Improving a minibinder against a MarR family regulator

The target is a MarR family transcriptional regulator from Hyphomicrobiales, possibly one domain of the full protein.

Target sequence: MAREDATFLVLNGSHLKKMATAEEIAAAVGVASDVAAECLAAAVERGWAMNLEGKYLVVPDGTAQVHRSYAELYEPLRREGALPAWYARFEALNDQFIKAVSDWQKSDGDAKAEAKILKIAERLIKAIRDIVPTIPRYENYVRRFASGVARVDRGERDYVCGPTIDSVHTVWFEFHEDILSVLGRPRDV

The starting design is an 84-residue minibinder with three helices: QKMNKYQKEIIAIFEELLEAKESGNYTQKDFAEFVERFHKVIYKFYFEKDAPDAYFYDDNPEYREAMDEIFAKFEEVKKKRKKR

This is the structural model for those sequences.
């Protein structure tokens, strides 16, 4: 039985997306839109989030609550060698991804650079699957990455790096913050 | 304990939005542009590689205080629009 309840999933999803509608948050974390809306309304009442014209953002007290929840949920994983070792391997993928995105942007969207980004994203998908048994909710990242890759393959080029949609780069950013928070670490790159 | 450049930029764009709402020259296009600018600031974190640790998780008291004050002002504006 997963210990990540809807309150955590929705507040954390809001925190990771930084500024998003209830619908966007619901889709990102895999809950019904009305469940997300109820959790966000409760978060606003608690002083954890703000509703800015339909876009929700987590405020500092909510950020503190998210961090407390990560500690409560994932502290045992921080001491084990398997997840930290996994993260060390992720760091190499992250370096490659950052470089590939930079090359893609400098080349104004070169097809070779784009293909490299997608290949790196697929390698991350495989790597995340190795830790899904440990963190079952990470299956959602697998689906979101796969969806972004598929959209780019169909020619939707905004899904490489578009900052306001579920682009490959945006999902990568959210995942990176997520795994760092699981490990209790500050962002390192 | 100084705010990083990304935190300072976030404060600035929220202050611009607040001014627009207070001036009465506020449109949905202005809000959409604000949302895009906000996300582009976060996005720079990945591109510049000199982005500070804990961008929005940082326990920076100066940033917290600034954002708390900004959010309080947004709540004041909201209450005035709902005033009976």
């Amino acid at each position: 039985m997963a210990r990540e309840d809807a309150t955590f999933l929705v507040l954390n999803g809001s925190h990771l997306k930084k500024m998003a509608t209830a619908e966007e948050i619901a889709a990102a974390v895999g809950v019904a839109s009305d469940v997300a809306a109820e959790c966000l309304a409760a978060a606003v009442e608690r002083g954890w989030a703000m509703n800015l014209e339909g876009k929700y953002l987590v405020v500092p007290d909510g950020t503190a609550q998210v961090h407390r929840s990560y500690a409560e949920l994932y502290e045992p994983l921080r001491r084990e060698g398997a997840l930290p070792a996994w993260y060390a391997r992720f760091e190499a993928l992250n370096d490659q991804f950052i470089k590939a995105v930079s090359d893609w942007q400098k080349s104004d969207g070169d097809a070779k650079a784009e293909a490299k980004i997608l290949k790196i994203a697929e390698r991350l998908i495989k790597a995340i699957r190795d830790i899904v048994p440990t963190i079952p909710r990470y299956e959602n990242y697998v689906r979101r990455f796969a969806s972004g890759v598929a959209r780019v393959d169909r020619g939707e080029r905004d899904y490489v790096c578009g900052p306001t949609i579920d682009s490959v780069h945006t999902v990568w950013f959210e995942f990176h913050e997520d795994i760092l928070s699981v490990l209790g670490r500050p962002r390192d790159v | 304990q100084k705010m990083n450049k990304y935190q300072k930029e976030i404060i600035a764009i929220f202050e611009e939005l607040l001014e627009a709402k207070e001036s009465g020259n506020y449109t949905q296009k202005d809000f959409a542009e604000f949302v895009e600018r906000f996300h582009k600031v976060i996005y720079k974190f990945y591109f510049e590689k000199d982005a500070p640790d804990a961008y929005f998780y940082d326990d920076n008291p100066e940033y917290r205080e600034a954002m708390d004050e900004i959010f309080a002002k947004f709540e004041e504006v909201k209450k005035k629009r709902k005033k009976r």

The site spans two neighbouring areas of the target. In one, M19, M50, L52 and L57 offer hydrophobic surface beside the charged K18, E53 and K55. The other runs from the P163 and T164 loop across H169 and F173 to I98. The binder's second helix reaches both, while its first and third helices meet the area around L57.

All structures and outcomes here are computed from predicted interfaces, with nothing measured. Each candidate is built from the current lead, initially the starting design, and compared with it. Substituted positions always belong to the binder.

The first candidate changes F to S at position 31 and R to E at position 64. In helix 2, F31 lies against target L52, E53 and K55; in helix 3, R64 touches target P60 and pairs with D61. Predicted binding strongly favors the current lead. The variant cannot be placed reliably on the target. Losing a broad aromatic surface is a plausible cause, though the charge reversal cannot be judged separately.

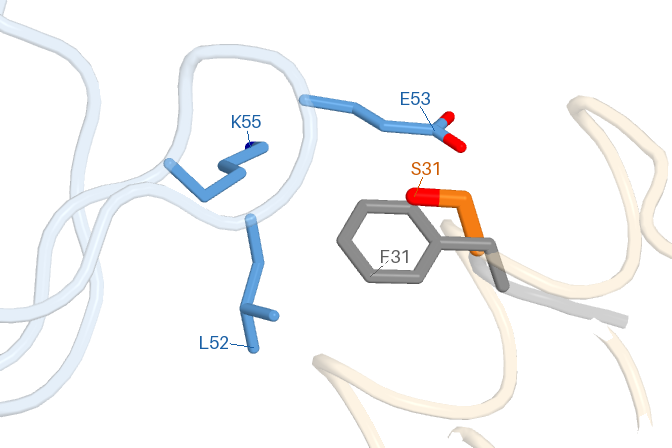
F to S at position 31 near target L52, E53 and K55, with the old side chain gray, the new one orange and target residues blue. In every panel, a dashed line is a polar contact in that particular model; the discussion ignores those that don't recur across predictions.

Next come Y to N at position 43 and D to N at position 68. Y43, in helix 2, rests on target P163 and hydrogen bonds to H169 and the C161 backbone, while D68, in helix 3, only grazes target P60. The variant's affinity is estimated to be higher, and it becomes the current lead. N43 keeps the P163 contact without those hydrogen bonds, and binder N68 and F71 both settle against P60. A smaller residue at 43 may let the helix sit more comfortably, or removing a negative charge near target D61 may help.

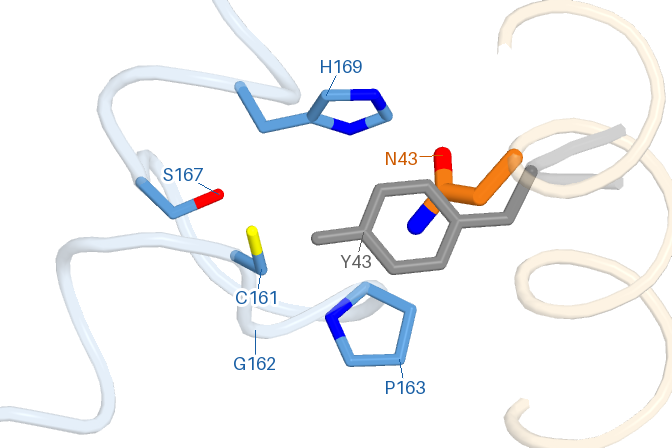
Y to N at position 43, with target C161, P163 and H169.

The following candidate has H to I at position 39 and D to Q at position 58. H39, in helix 2, hydrogen bonds to the backbone of target M19 and contacts M19, P163 and T164; the loop residue D58 touches target T63. Versus the current lead, this is probably the weaker binder. I39 keeps P163 and T164 but loses M19, and Q58 moves to target A64. Isoleucine's side chain cannot hydrogen bond, which may account for part of the loss.

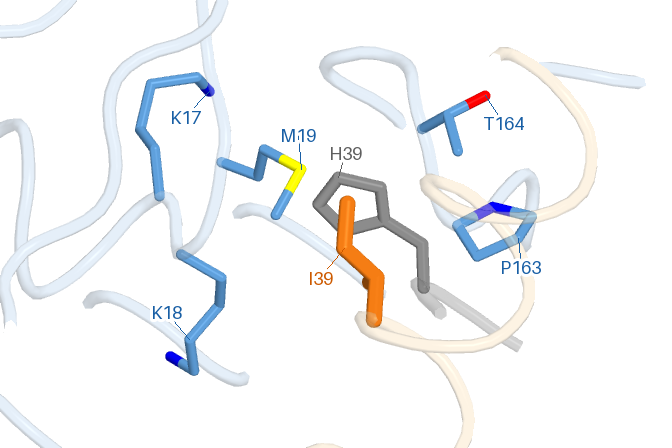
H to I at position 39, with target M19, P163 and T164.

Another candidate pairs F to S at position 38 with F to K at position 74. F38, in helix 2, covers target K18 and M19, and F74, in helix 3, meets target L52. The predicted advantage goes to the current lead by a wide margin. No dependable binding arrangement emerges, perhaps because a small polar residue and a charged one are poor covers for hydrophobic surface.

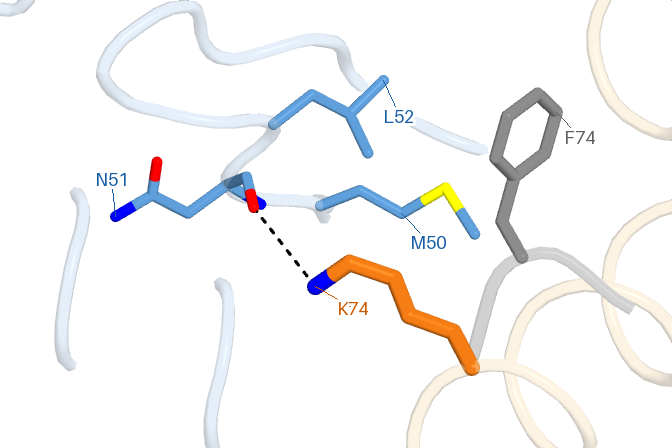
F to K at position 74, with target M50, N51 and L52.

Now consider A to L at position 20, in helix 1, and A to G at position 51, in the loop after helix 2. Neither alanine has a consistent contact with the target. This variant is estimated to bind more tightly, and it takes over as the current lead. The new residues also stay clear of the target, but binder F56 gains target E177 and L180, and binder F47 gains I98 while leaving Q105. The effect seems indirect: glycine may let the loop bend differently, or leucine may alter packing within the binder.

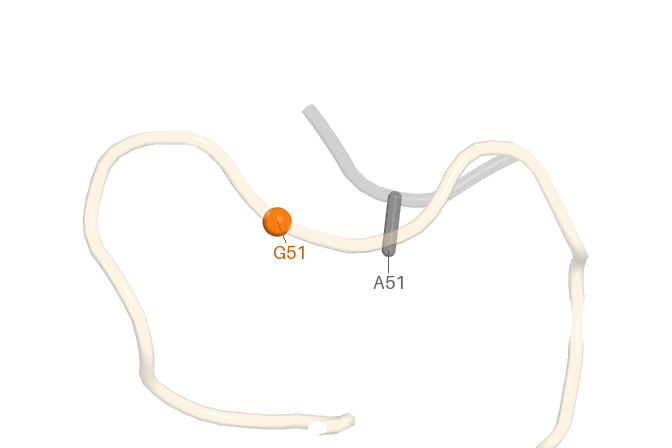
A to G at position 51, with no target residue near enough to draw.

The next substitutions are F to G at position 14 and F to L at position 47. F14, in helix 1, contacts target M19 and L57, while F47, in helix 2, sits among target F97, I98, H169 and F173. Against the current lead, this is probably a much weaker binder. G14 makes no lasting contact, L47 reaches only V101 and H169, and the binder shifts. Shrinking both side chains likely leaves hydrophobic space unfilled in both areas of the site.

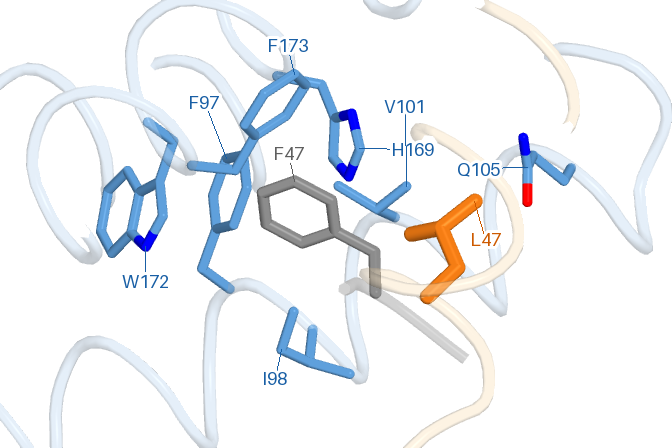
F to L at position 47, with target F97, I98, V101, H169 and F173.

A further candidate carries Y to R at position 46 and K to Q at position 78. Y46, in helix 2, leans on target F173 and hydrogen bonds to E177; K78, in helix 3, hydrogen bonds to the target's N51 backbone. Predicted binding is about a tie, so the current lead stays. Q78 preserves its hydrogen bond. R46 keeps F173, forms a salt bridge with E177 and bonds to the L16 backbone, but also approaches the positive K18. That repulsion and the loss of binder F56's contacts may offset the gains.

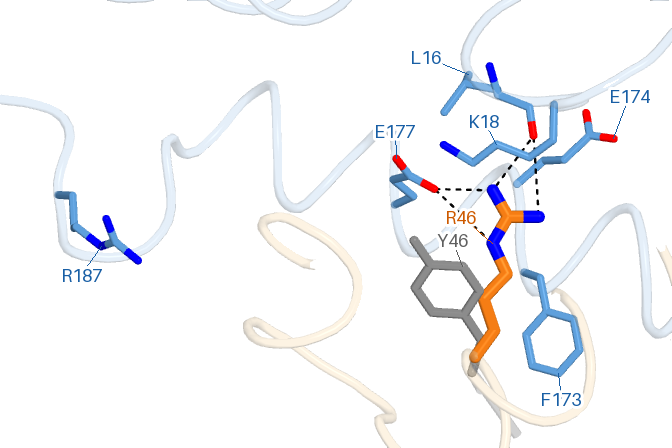
Y to R at position 46, with target L16, K18, F173 and E177.

Next are H to Q at position 39 and N to W at position 43. H39 holds the target's M19 backbone, and N43 now touches target P163 and H169. The estimated affinity falls below the current lead's. Q39 bonds to the backbones of K17 and M19, and W43 spreads over C161, G162, P163, T170 and F173, while binder K78 loses its bond to N51. More contact need not mean a better fit: the bulky tryptophan may push the binder out of place.

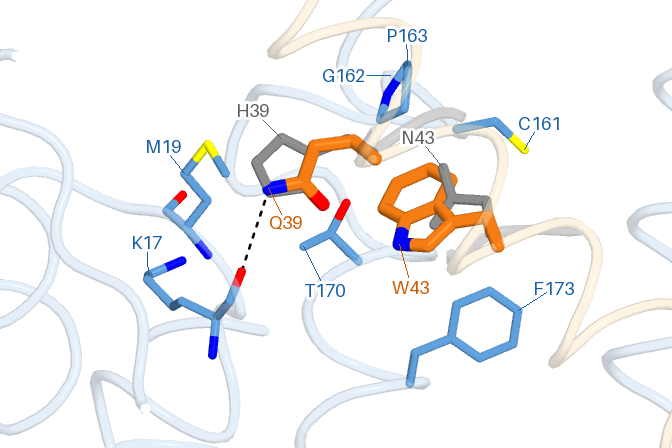
H to Q at position 39 and N to W at position 43, with target K17, M19, P163, T170 and F173.

Then come Y to V at position 26 and R to D at position 64. The loop residue Y26 touches target E53, and R64 rests on target P60. This variant probably binds about as well as the current lead, which is retained. V26 loses E53, D64 still touches P60, and the long loop trades contacts, with binder Y55 bonding to target S181 as F56 lets go. Neither original side chain appears essential, which suggests that F31 was the costlier loss in the first candidate.

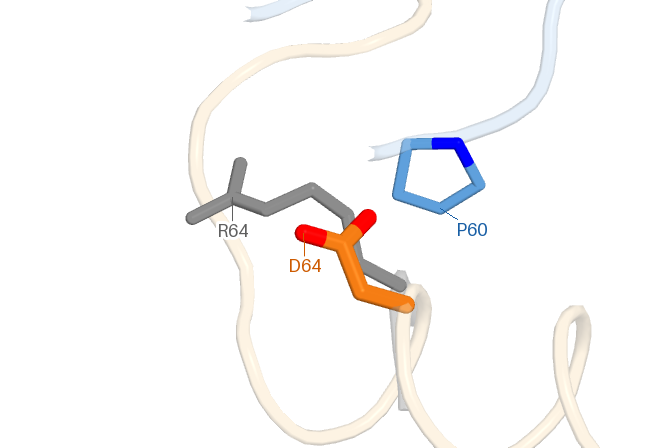
R to D at position 64, with target P60.

The following candidate makes F to E at position 31 and I to L at position 42. F31 spans target L52, E53 and K55, and I42, in helix 2, contacts target F173. Here the prediction heavily favors the current lead. L42 keeps F173 and adds K18, but E31 gives up L52 and sits near the negative E53, and binder H39 loses its backbone bond. Trading hydrophobic cover for charge repulsion is the likelier problem.

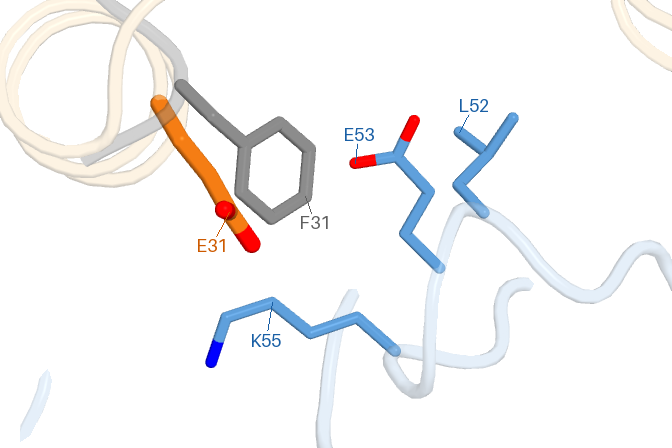
F to E at position 31, with target L52, E53 and K55.

Position 31 changes again, F to M, together with K to Y at position 78. The phenylalanine covers target L52, E53 and K55, and the lysine bonds to the target's N51 backbone. Affinity is estimated to be lower than the current lead's. M31 retains L52 and K55, while Y78 lies against L52 and E53 without the hydrogen bond. The drop is milder than in the candidates with serine or glutamate at 31, consistent with methionine partly replacing the ring.

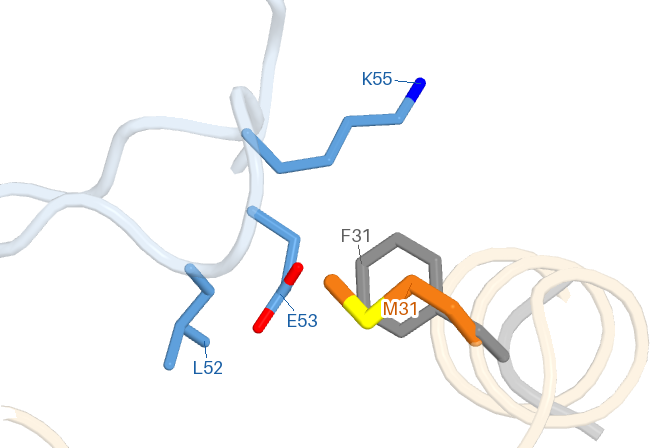
F to M at position 31, with target L52, E53 and K55.

Another pairing is F to I at position 14 and Y to K at position 46. F14 meets target M19 and L57, and Y46 engages target F173 and E177. The variant is probably weaker than the current lead. I14 scarcely reaches L57, K46 touches H169 and F173 without bonding to E177, and the binder shifts, breaking H39's hold on the M19 backbone. Isoleucine may be too short here, and lysine does not reproduce the polar contacts of tyrosine or arginine.

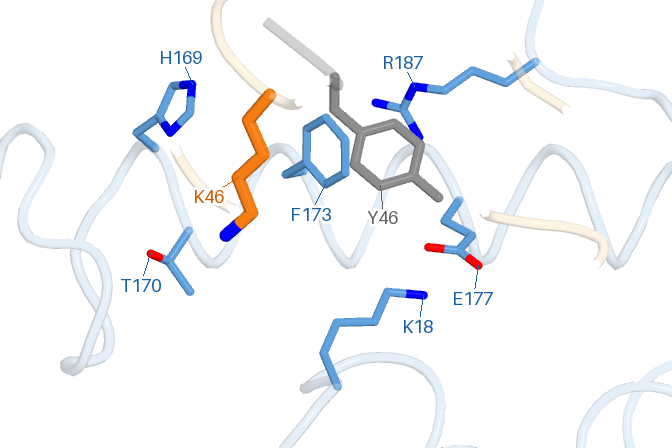
Y to K at position 46, with target H169, F173 and E177.

F to I at position 14 also appears with K to H at position 78, replacing the side chains that contact target M19 and L57 and the N51 backbone. In predicted binding, the current lead is far ahead. I14 again only brushes L57, H78 makes no persistent contact, and binder F47 and F56 lose contacts across the site. Two losses with isoleucine at 14 point toward that substitution, although their different sizes suggest that the partners matter too.

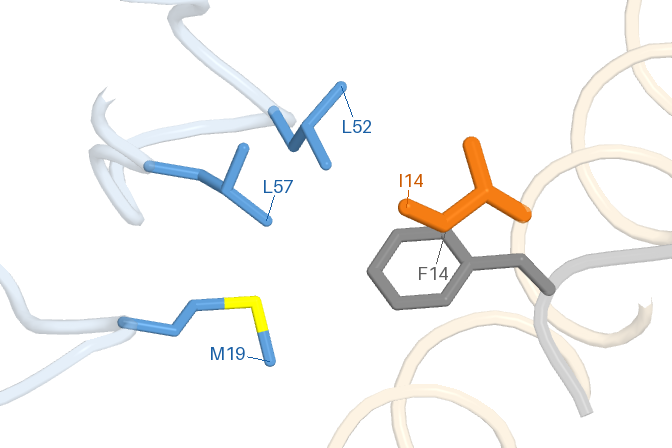
F to I at position 14, with target M19, L52 and L57.

The next candidate alters neighbours in helix 2, F to W at position 34 and V to Q at position 35. F34 lies on target M19 and L52, and V35 touches target K55. Its estimated affinity is far below the current lead's. Q35 adds hydrogen bonds to K55 and the M19 backbone, but W34 loses L52 and the binder moves. The larger side chains may not fit the original arrangement, a cost that new hydrogen bonds apparently cannot repay.

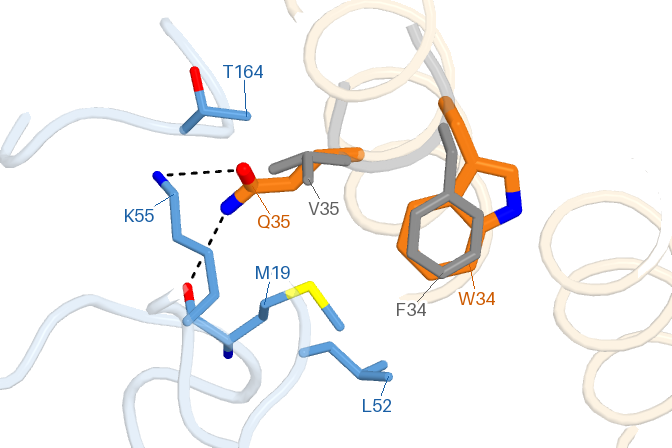
F to W at position 34 and V to Q at position 35, with target M19, L52 and K55.

Now take F to V at position 34 and N to D at position 43. F34 bridges target M19 and L52, while N43 sits by target P163 and H169. Compared with the current lead, this variant is expected to bind less tightly. D43 keeps both neighbours and adds a hydrogen bond to H169, whereas V34 no longer engages the target. The missing ring is the more evident explanation.

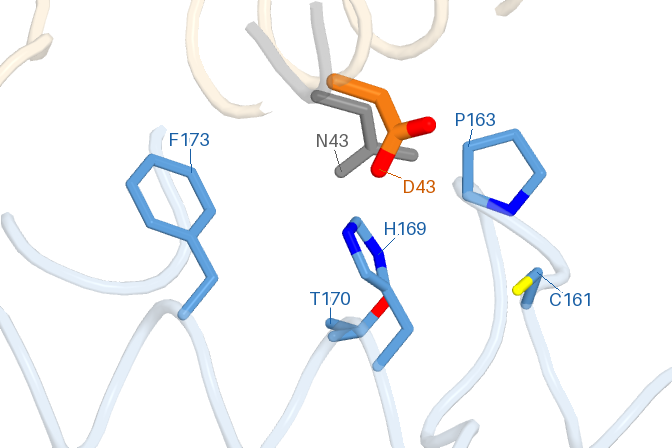
N to D at position 43, with target P163 and H169.

A further candidate changes F to Y at both positions 14 and 47. F14 rests on target M19 and L57, and F47 on target F97, I98, H169 and F173. The current lead has a large predicted advantage. The variant's placement on the target is uncertain. Each tyrosine adds only a hydroxyl, but in a snug hydrophobic space that group may clash or be buried without a partner.

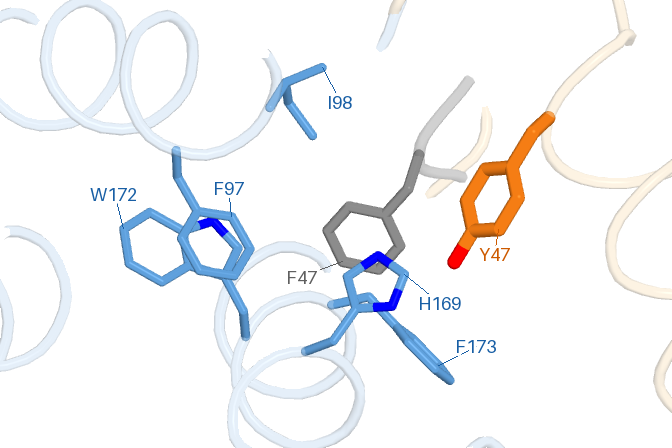
F to Y at position 47, overlaid on the current lead's pose, with target F97, I98, H169 and F173.

Next come H to L at position 39 and N to Y at position 43. H39 contacts target M19, P163 and T164, and N43 contacts target P163 and H169. The estimated affinity is lower than the current lead's. L39 keeps only T164, losing the M19 backbone bond, and Y43 lies against P163, T170 and F173. This fits a preference for hydrogen bonding at 39 and a compact residue at 43, without separating the two.

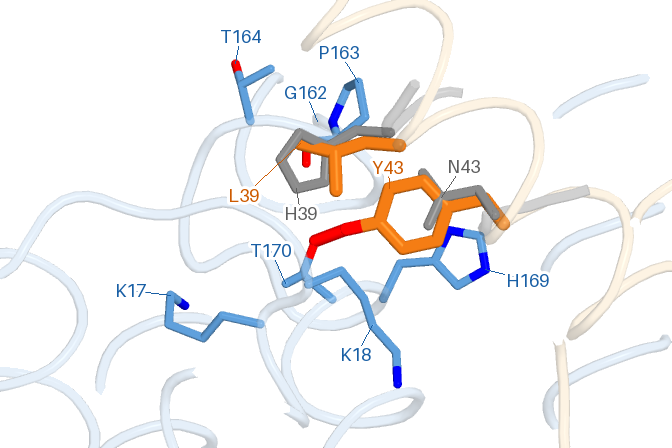
H to L at position 39 and N to Y at position 43, with target P163, T164, H169 and T170.

Another candidate combines F to N at position 14 with Y to M at position 55. F14 covers target M19 and L57, while Y55, in the long loop, only skims target residues P186 to V189. The variant is probably much weaker than the current lead. It yields no trustworthy bound arrangement. Since Y55 contributes little contact, placing polar asparagine against hydrophobic surface is the likelier cause.

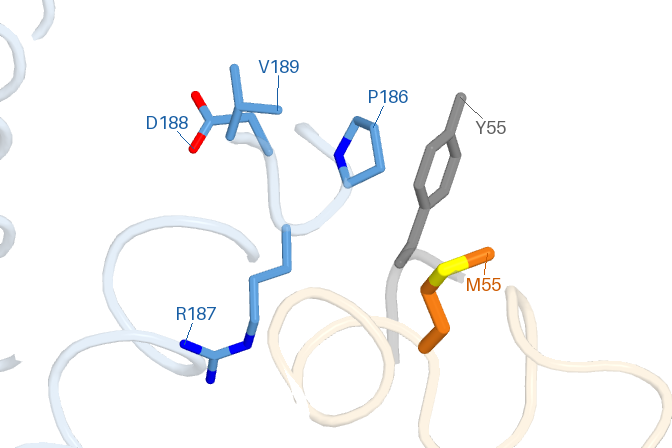
Y to M at position 55, with target P186, R187, D188 and V189.

The best design overall carries Y to N at position 43, D to N at position 68, A to L at position 20 and A to G at position 51. It is predicted to bind better than the starting design, with a confidently modelled interface.

Final sequence: QKMNKYQKEIIAIFEELLELKESGNYTQKDFAEFVERFHKVINKFYFEKDGPDAYFYDDNPEYREAMNEIFAKFEEVKKKRKKR

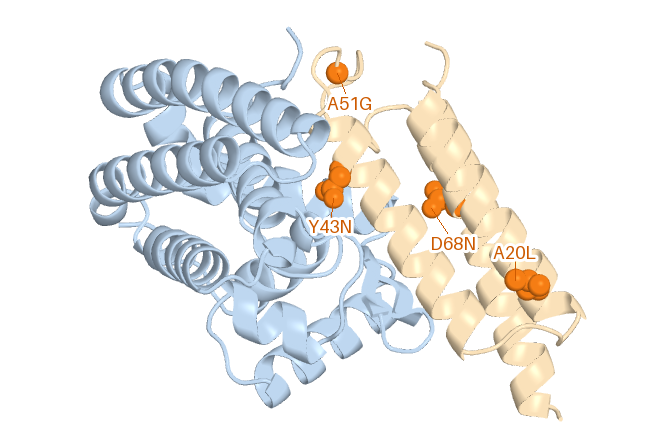
The final complex, with the target pale blue, the binder pale orange and side chains that differ from the start as orange spheres.

For this target, the predictions favor phenylalanines at binder positions 14, 31, 34, 38 and 74 over the surface around target M19, L52 and L57, and at 47 among target F97, I98, H169 and F173. Every candidate that replaces one fares worse, whether the replacement is smaller, larger or more polar. Because substitutions come in pairs, the case is strongest at the repeatedly varied positions 14 and 31.

The predictions also favor histidine at 39, bonded to the target's M19 backbone, a compact polar residue at 43 beside P163, and tyrosine or arginine at 46 to reach both F173 and E177. Lysine or glutamine at 78 can hold the target's N51 backbone, while positions 26 and 64 appear tolerant. Asparagine at 68, leucine at 20 and glycine at 51 are worth retaining, though their individual contributions are unknown. The models argue against bulk at 43, a negative charge at 31 beside target E53, and giving up well-fitted aromatic packing for extra hydrogen bonds.